User: What is the target?

Reply: It is the bacterial flagellar protein FlgN, or possibly one domain of it. The site is mostly helical, with a short loop, and mixes hydrophobic and charged side chains. All structures and outcomes here are computed, not measured.

User: The target sequence is: MNILVEVSLGELVDKISILRLKMIHIKDPSKVKAATKEENILYGSLKALNLENIEDHLEKLQKINAKLWKIEDDIRLKEKAKAFDDEFIKLARSVYVVNDERFKAKDSVNQAFGSNIVEVKSYEDYS

The starting binder, a nanobody, is: EVQLVESGGGLVQAGGSLRLSCVASGITLINHPNAWYRQPPGNERDWVATIFGDLTFSADSVKGRFTVSRDNAKNTLYLQMNSLEPEDTATYYCWDPKYDIWGQGTLVTVSS

The predicted pose of the binder on its target:
Amino acid sequence: MNILVEVSLGELVDKISILRLKMIHIKDPSKVKAATKEENILYGSLKALNLENIEDHLEKLQKINAKLWKIEDDIRLKEKAKAFDDEFIKLARSVYVVNDERFKAKDSVNQAFGSNIVEVKSYEDYS
Amino acid sequence: EVQLVESGGGLVQAGGSLRLSCVASGITLINHPNAWYRQPPGNERDWVATIFGDLTFSADSVKGRFTVSRDNAKNTLYLQMNSLEPEDTATYYCWDPKYDIWGQGTLVTVSS
């Protein structure tokens, strides 16, 4: 069963970028298949809007989310090793900085294309 | 009707190289991911590498030795395998997750 919800354009583009990272990084065929099905549906919907330069916005969010993916992996390695050192603190602070970049990139999509629904930031800017 | 057919397997000496091919028919390989998996004798199928557009990623055990690529004109997925070791011995499969279609596999045997 599918449900329909209204989301911002920035959220849609962000979700597509995350699904593409899942499709590349995840080993489990059943999880890759599920992510592929969802990405195909969402990207199809995005293409149907015929938005000029939307691929540039998608690429930017893919790069930002790839940074977050790497940071989260490095944090998990530190956690597994119980290495709560200065590097761990730098990694944890990087999550907030890069999430601010992600929010701004999502907002940029919403502003560029006049999204009726926009993201609301729940925390202070750390930049 | 969708079909994936692997080829290029065989017997190779440790340290050697092989290039596997996976020819797709009934679909184009553009715009969705394709992957290589392998099944060592008596073991479960393991992920090897995935390509989607220009994005590639491979398992740590083969990183630096195996390269996945695609030729859109030939509708063919490739796996270049270098510096082969006996533990790379397996049946290699290509997979298209959009259609959930696997090839029949090609056997790679690496002798010591």
């Amino acid at each position: 069963m599918n449900i329909l919800v209204e989301v911002s354009l920035g959220e849609l583009v962000d979700k597509i970028s995350i699904l593409r990272l899942k499709m590349i990084h995840i080993k489990d065929p059943s999880k890759v298949k599920a992510a592929t099905k969802e990405e195909n549906i969402l990207y199809g919907s995005l293409k149907a809007l015929n938005l000029e330069n939307i691929e540039d916005h998608l690429e930017k969010l893919q790069k930002i989310n790839a940074k977050l993916w790497k940071i989260e992996d490095d944090i998990r390695l530190k956690e597994k090793a119980k290495a709560f050192d200065d590097e761990f603190i730098k990694l944890a602070r990087s999550v907030y900085v890069v999430n601010d970049e992600r929010f701004k990139a999502k907002d940029s999509v919403n502003q560029a294309f006049g999204s009726n629904i926009v993201e609301v930031k729940s925390y202070e800017d750390y930049s | 009707e969708v079909q994936l057919v692997e080829s290029g397997g065989g017997l190779v000496q440790a340290g050697g190289s092989l290039r596997l091919s996976c020819v797709a028919s009934g679909i184009t390989l553009i715009n969705h991911p394709n992957a290589w998996y392998r099944q060592p004798p008596g073991n479960e199928r393991d992920w090897v590498a995935t390509i989607f557009g220009d994005l590639t990623f491979s398992a740590d055990s083969v990183k630096g030795r195996f390269t996945v690529s695609r030729d859109n004109a030939k509708n063919t997925l490739y796996l270049q395998m270098n510096s082969l070791e006996p533990e790379d011995t397996a049946t290699y499969y290509c997979w298209d997750p959009k259609y959930d279609i696997w090839g029949q596999g090609t056997l790679v045997t690496v002798s010591s």

With each chain numbered sequentially, where do they meet?

Reply: The binder's CDR2 lies against target R20, M23, I24 and H25, its framework meets loop residue K27 and nearby P29, and CDR3 reaches V32 and K33. Every substitution is in the binder and is compared with the parent sequence, the best design so far.

User: Binder F52, in CDR2, rests on target R20 and M23. Is F52L predicted to bind tighter, looser or the same?

Reply: Much looser, with no reliable placement on the target. Leucine is hydrophobic too, but probably cannot replace the ring's broad, flat face.

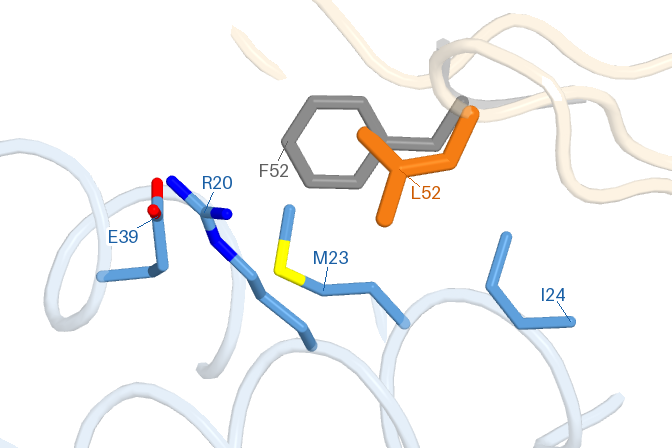
F52L overlaid on the parent's pose near target R20, M23, I24 and E39, with the old side chain gray, the new one orange and target residues blue. Only one of the repeated predictions is pictured each time, with dashes for its possible hydrogen bonds; only those that persist from model to model count as bonds in the text.

User: F57, also in CDR2, touches target I24 and H25. Is F57H expected to increase affinity?

Reply: Yes, a large increase is expected. Histidine keeps both contacts and hydrogen-bonds to H25, so a smaller, polar ring seems to suit this spot better. This candidate becomes the parent sequence.

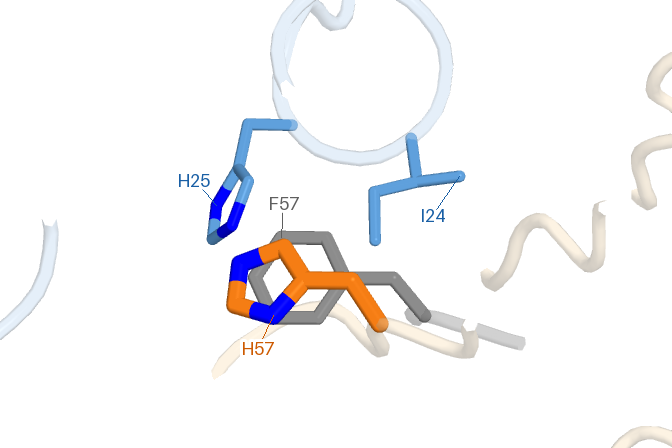
F57H beside target I24 and H25.

User: P97 in CDR3 sits on target V32. How would P97L change the interaction?

Reply: It is predicted to weaken it. Leucine reaches K33 and T36 as well, but binder P33 loses T36. Proline may hold the loop in a useful shape.

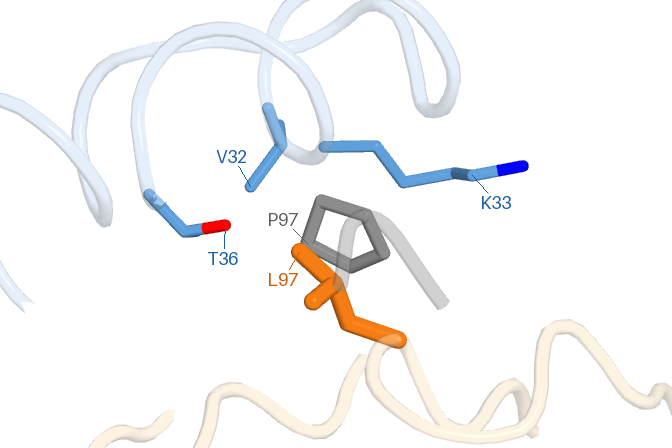
P97L beside target V32, K33 and T36.

User: F52 now also reaches target E39, while W95 in CDR3 covers P29, V32 and K33, and P97 meets V32. Does F52W+W95D+P97Q reduce the binder's hold?

Reply: Yes, the predicted hold falls sharply, and no dependable pose emerges. Putting a charge against hydrophobic P29 and V32 is plausibly costly, though the three effects cannot be separated.

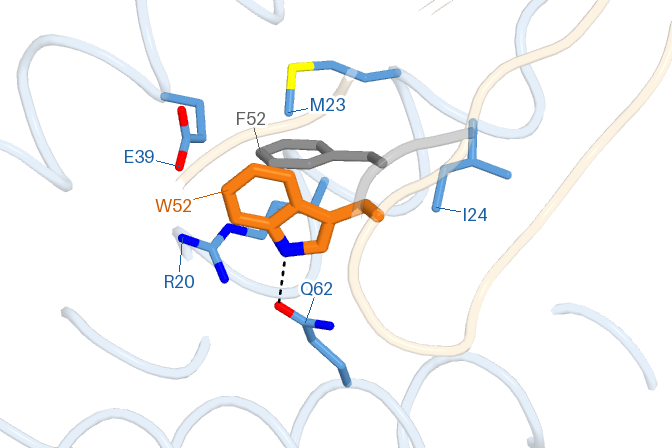
F52W near target R20, M23, I24, E39 and Q62.

User: What is the verdict on F52P, which replaces the ring against target R20, M23 and E39?

Reply: Far looser in the prediction, with no convincing pose. Proline removes the aromatic surface and may also distort CDR2.

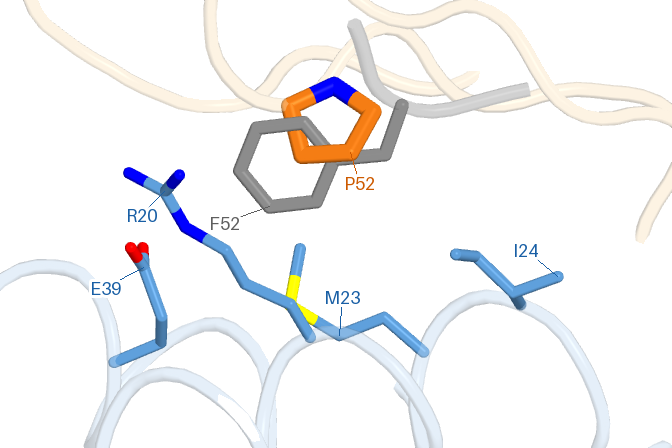
F52P near target R20, M23, I24 and E39.

User: Binder P33 in CDR1 contacts target M23 and T36, T56 grazes I24, and K98 skims T36 and N40. Should P33A+T56I+K98R raise affinity?

Reply: Yes, an increase is expected, and all three are carried forward. The new residues only brush M23, I24 and T36 respectively, but binder L55 gains target Q62 and P97 gains T36. The binder may settle differently, though no single substitution can take credit.

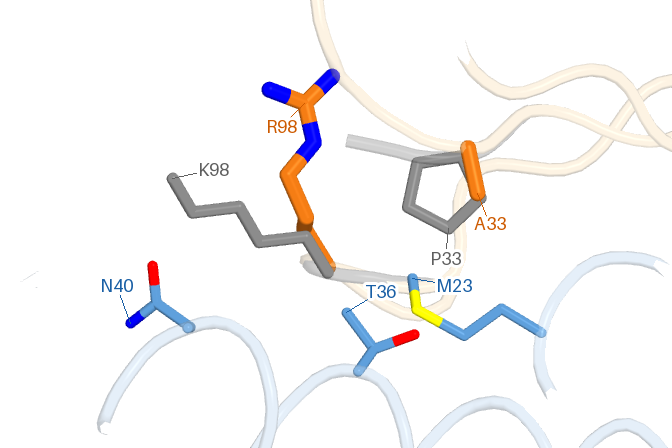
P33A and K98R near target M23, T36 and N40.

User: F52 lies on target R20, M23 and E39, H57 touches I24 and bonds to H25, and R98 grazes T36. How would F52Y+H57G+R98L affect binding?

Reply: It is predicted to strengthen it, giving a new parent sequence. Y52 keeps the ring contacts and hydrogen-bonds to R20 and E39, while L98 settles against T36 and N40. G57 gives up H25, which framework W47 now touches. Which change matters most is unresolved.

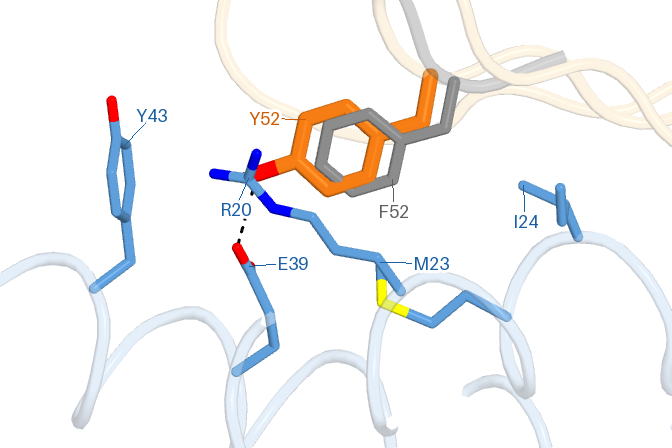
F52Y among target R20, M23, I24, E39 and Y43.

User: T50 in CDR2 leans on target I24. Does T50N loosen the hold?

Reply: Yes, the modelled hold is reduced, although asparagine keeps I24 and hydrogen-bonds to the M23 backbone. That bond may not repay the cost of burying a polar amide.

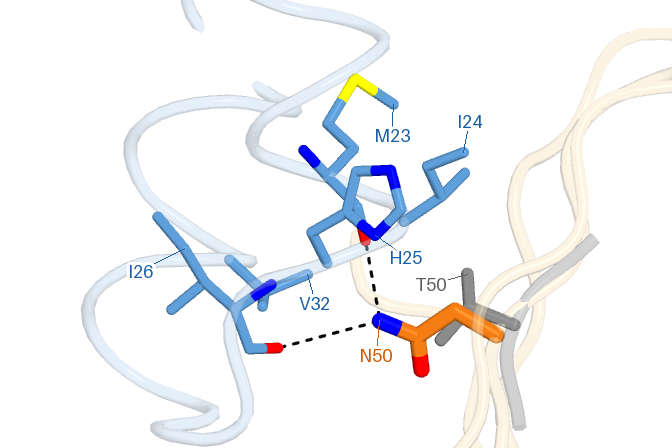
T50N near target M23, I24, H25, I26 and V32.

User: Y52 bonds to target R20 and E39, I56 grazes I24, and P97 contacts V32 and T36. Is Y52F+I56T+P97F tighter, looser or the same?

Reply: Much looser, as modelled. F52 lacks the hydrogen bonds, T56 still grazes I24, and F97 adds M23 while binder L98 loses T36. As with leucine, bulk at 97 may displace a neighbor, but it is not tested alone here.

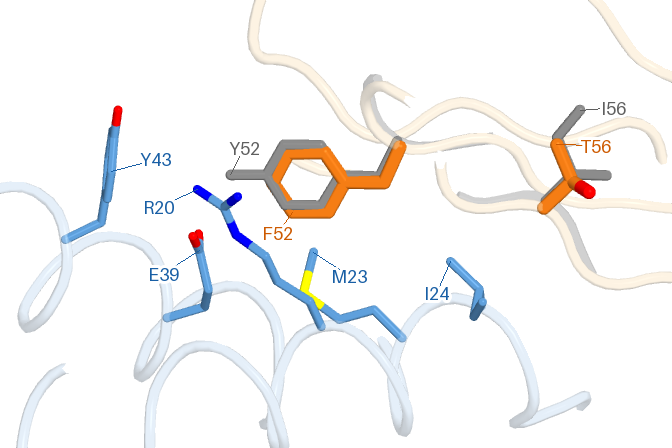
Y52F and I56T near target R20, M23, I24, E39 and Y43.

User: Y52 spans target R20, M23 and E39, whereas I56 and G57 hardly reach I24. Is Y52G+I56L+G57N expected to improve affinity?

Reply: No; a large decrease is expected. N57 hydrogen-bonds to H25 and the I24 backbone, and binder A33 gains M23, but W47 loses H25. G52 and L56 merely brush I24. The missing ring is a likely cause, given the other substitutions at 52.

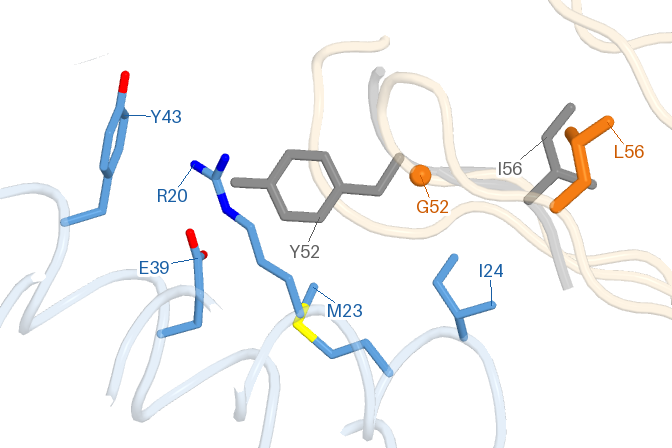
Y52G and I56L near target R20, M23, I24, E39 and Y43.

User: A33 grazes target M23, W95 covers P29, V32 and K33, and D100 in CDR3 forms a salt bridge with K33. What would A33F+W95I+D100Q do?

Reply: It would greatly weaken predicted binding, leaving the pose uncertain. Added bulk at 33, a smaller side chain at 95 and the lost charge could each contribute.

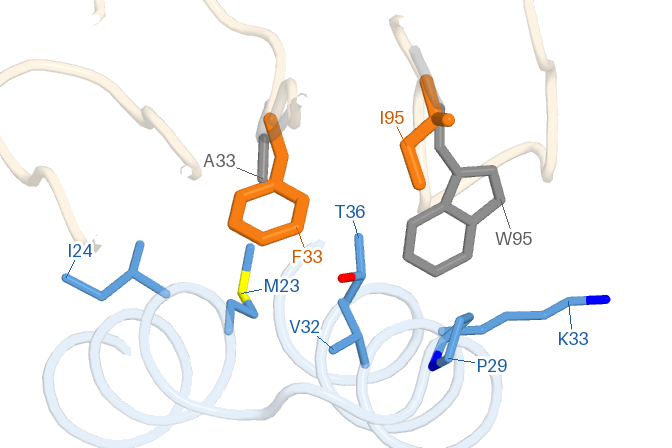
A33F and W95I near target M23, I24, P29, V32, K33 and T36.

User: G57 makes only glancing contact with target I24. Does G57F reduce the hold?

Reply: Yes, the computed hold drops steeply. Phenylalanine touches I24 and H25, but binder W47 loses H25. Histidine also beats phenylalanine here, which suggests that a bulky, nonpolar ring fits poorly beside H25.

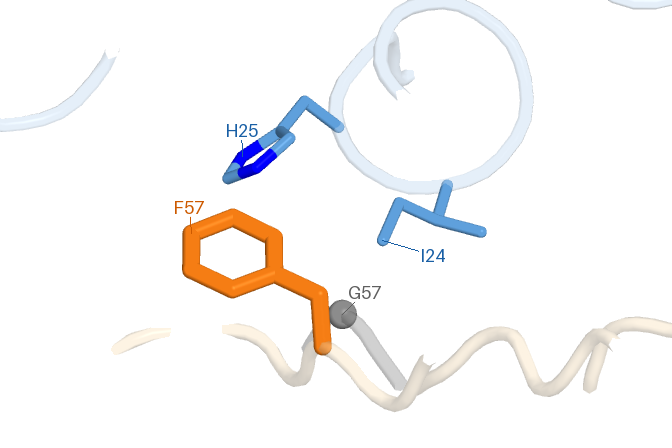
G57F beside target I24 and H25.

User: T50 meets target I24, W95 meets P29, V32 and K33, and P97 meets V32 and T36. What is the verdict on T50W+W95E+P97L?

Reply: Far looser in the prediction, without a credible pose. P97L is already unfavorable alone, and crowding at 50 or a charge replacing W95 may add to that.

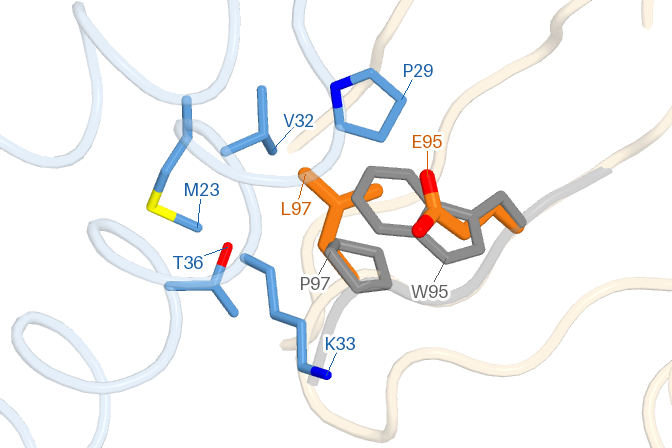
P97L and W95E overlaid on the parent's pose near target M23, P29, V32, K33 and T36.

User: D100 pairs with target K33. Is D100E expected to increase affinity?

Reply: No; essentially no change is expected. Glutamate keeps the contact and salt bridge, probably because flexible lysine accommodates either length. The parent sequence keeps D100.

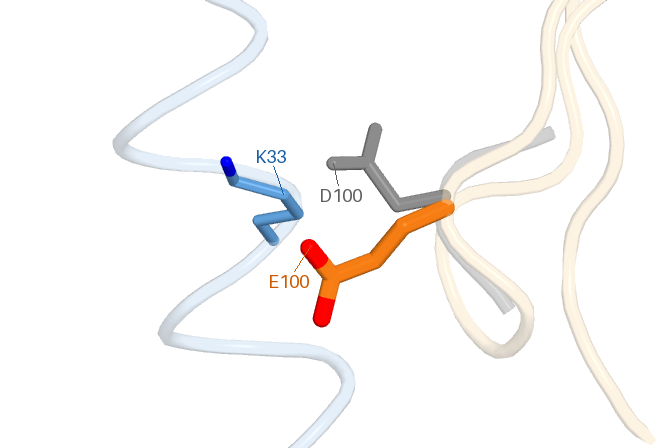
D100E beside target K33.

User: Y52 hydrogen-bonds to target R20 and E39 and touches M23. How would Y52F alone change the interaction?

Reply: It likely wouldn't change predicted binding, so Y52 stays. The hydrogen bonds vanish while the ring contacts remain, suggesting the ring does the work. The loss with Y52F+I56T+P97F therefore probably involves its other substitutions.

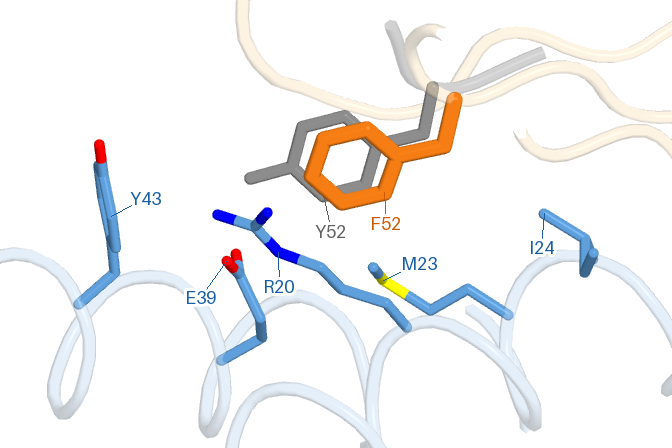
Y52F among target R20, M23, I24, E39 and Y43.

User: With Y52 on target R20, M23 and E39, I56 near I24, and D100 paired with K33, does Y52R+I56W+D100F weaken the hold?

Reply: Yes, the predicted hold is greatly reduced, and no placement is trustworthy. Losing both the ring at 52 and the acid at 100 may explain it, with the role of W56 unknown.

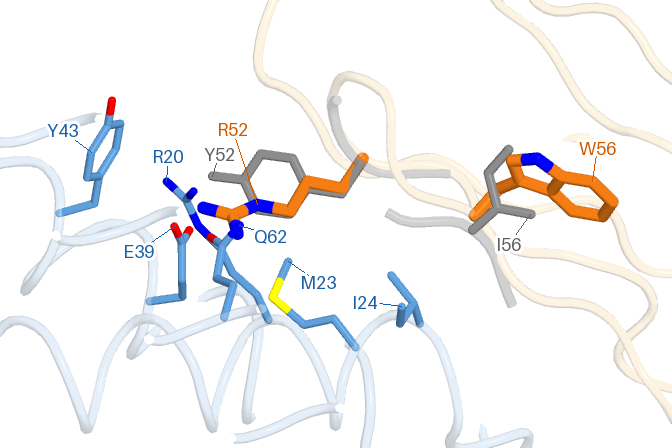
Y52R and I56W overlaid on the parent's pose near target R20, M23, I24, E39, Y43 and Q62.

User: T50 touches target I24, L55 in CDR2 touches R20 and I24, and D100 bridges to K33. Is T50Y+L55V+D100T tighter, looser or the same?

Reply: Much looser, as computed, with no reliable pose. Tyrosine may crowd I24, valine may fall short of it, and threonine cannot form the salt bridge; none is isolated.

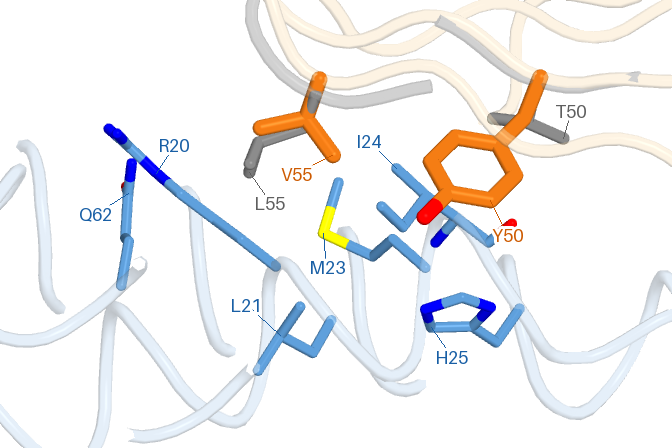
T50Y and L55V overlaid on the parent's pose near target R20, L21, M23, I24, H25 and Q62.

User: T50 rests on target I24, Y52 on R20, M23 and E39, and D100 on K33. Should T50G+Y52R+D100T increase affinity?

Reply: No; a large decrease is expected. R52 forms a salt bridge with E39 but sits close to positively charged R20. G50 hardly reaches I24, and T100 touches K33 without a charge to pair. These costs seem to outweigh new contacts from binder A33 to M23 and L55 to L21.

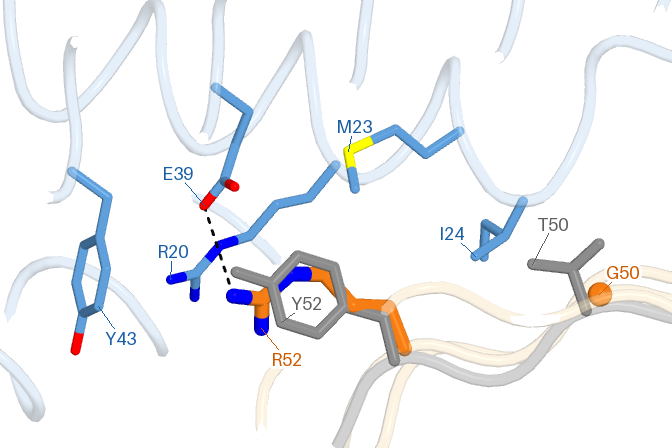
Y52R and T50G near target R20, M23, I24, E39 and Y43.

User: L98 lies against target T36 and N40, T50 against I24, and Y52 against R20, M23 and E39. How would T50G+Y52S+L98Y change binding?

Reply: It is predicted to weaken it greatly. G50 nearly leaves I24, S52 loses E39, and framework W102 loses P29. Y98 adds K37, and binder N31, A33 and L55 gain Y43, M23 and L21. Those scattered gains probably cannot replace the ring at 52, though the substitutions are not separated.

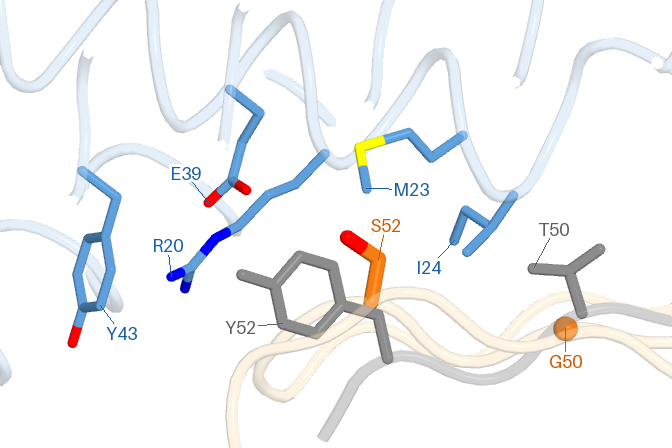
Y52S and T50G near target R20, M23, I24, E39 and Y43.

User: Which design is best overall?

Reply: The one carrying P33A+F52Y+T56I+F57G+K98L relative to the start. It is predicted to bind far better, with a confidently modelled interface.

Its sequence is: EVQLVESGGGLVQAGGSLRLSCVASGITLINHANAWYRQPPGNERDWVATIYGDLIGSADSVKGRFTVSRDNAKNTLYLQMNSLEPEDTATYYCWDPLYDIWGQGTLVTVSS

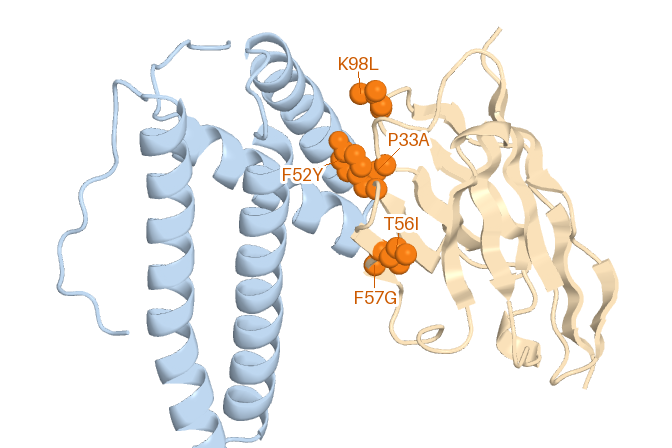
The whole final complex, with the target pale blue, the binder pale orange and side chains differing from the start as orange spheres.

User: What does this target want from a binder?

Reply: The predictions favor phenylalanine or tyrosine at binder position 52, lying across target R20, M23 and E39. Around target I24 they favor compact T50, with L55 alongside, and glycine or histidine over phenylalanine at 57.

In CDR3, they favor P97 on target V32 and T36, and either acid at 100 facing K33. W95 covers P29, V32 and K33, and L98 meets T36 and N40, though neither is tested alone. Framework Y37, W47 and W102, never varied, contact the stretch from I24 to P29, with Y37 bonding to the K27 backbone.

The predictions argue against losing the ring at 52, adding bulk at 97, or placing asparagine at 50. Large rings at 50 and removal of W95 or the acid at 100 also fare poorly, but only in combinations. Extra contacts or hydrogen bonds do not by themselves mean tighter predicted binding.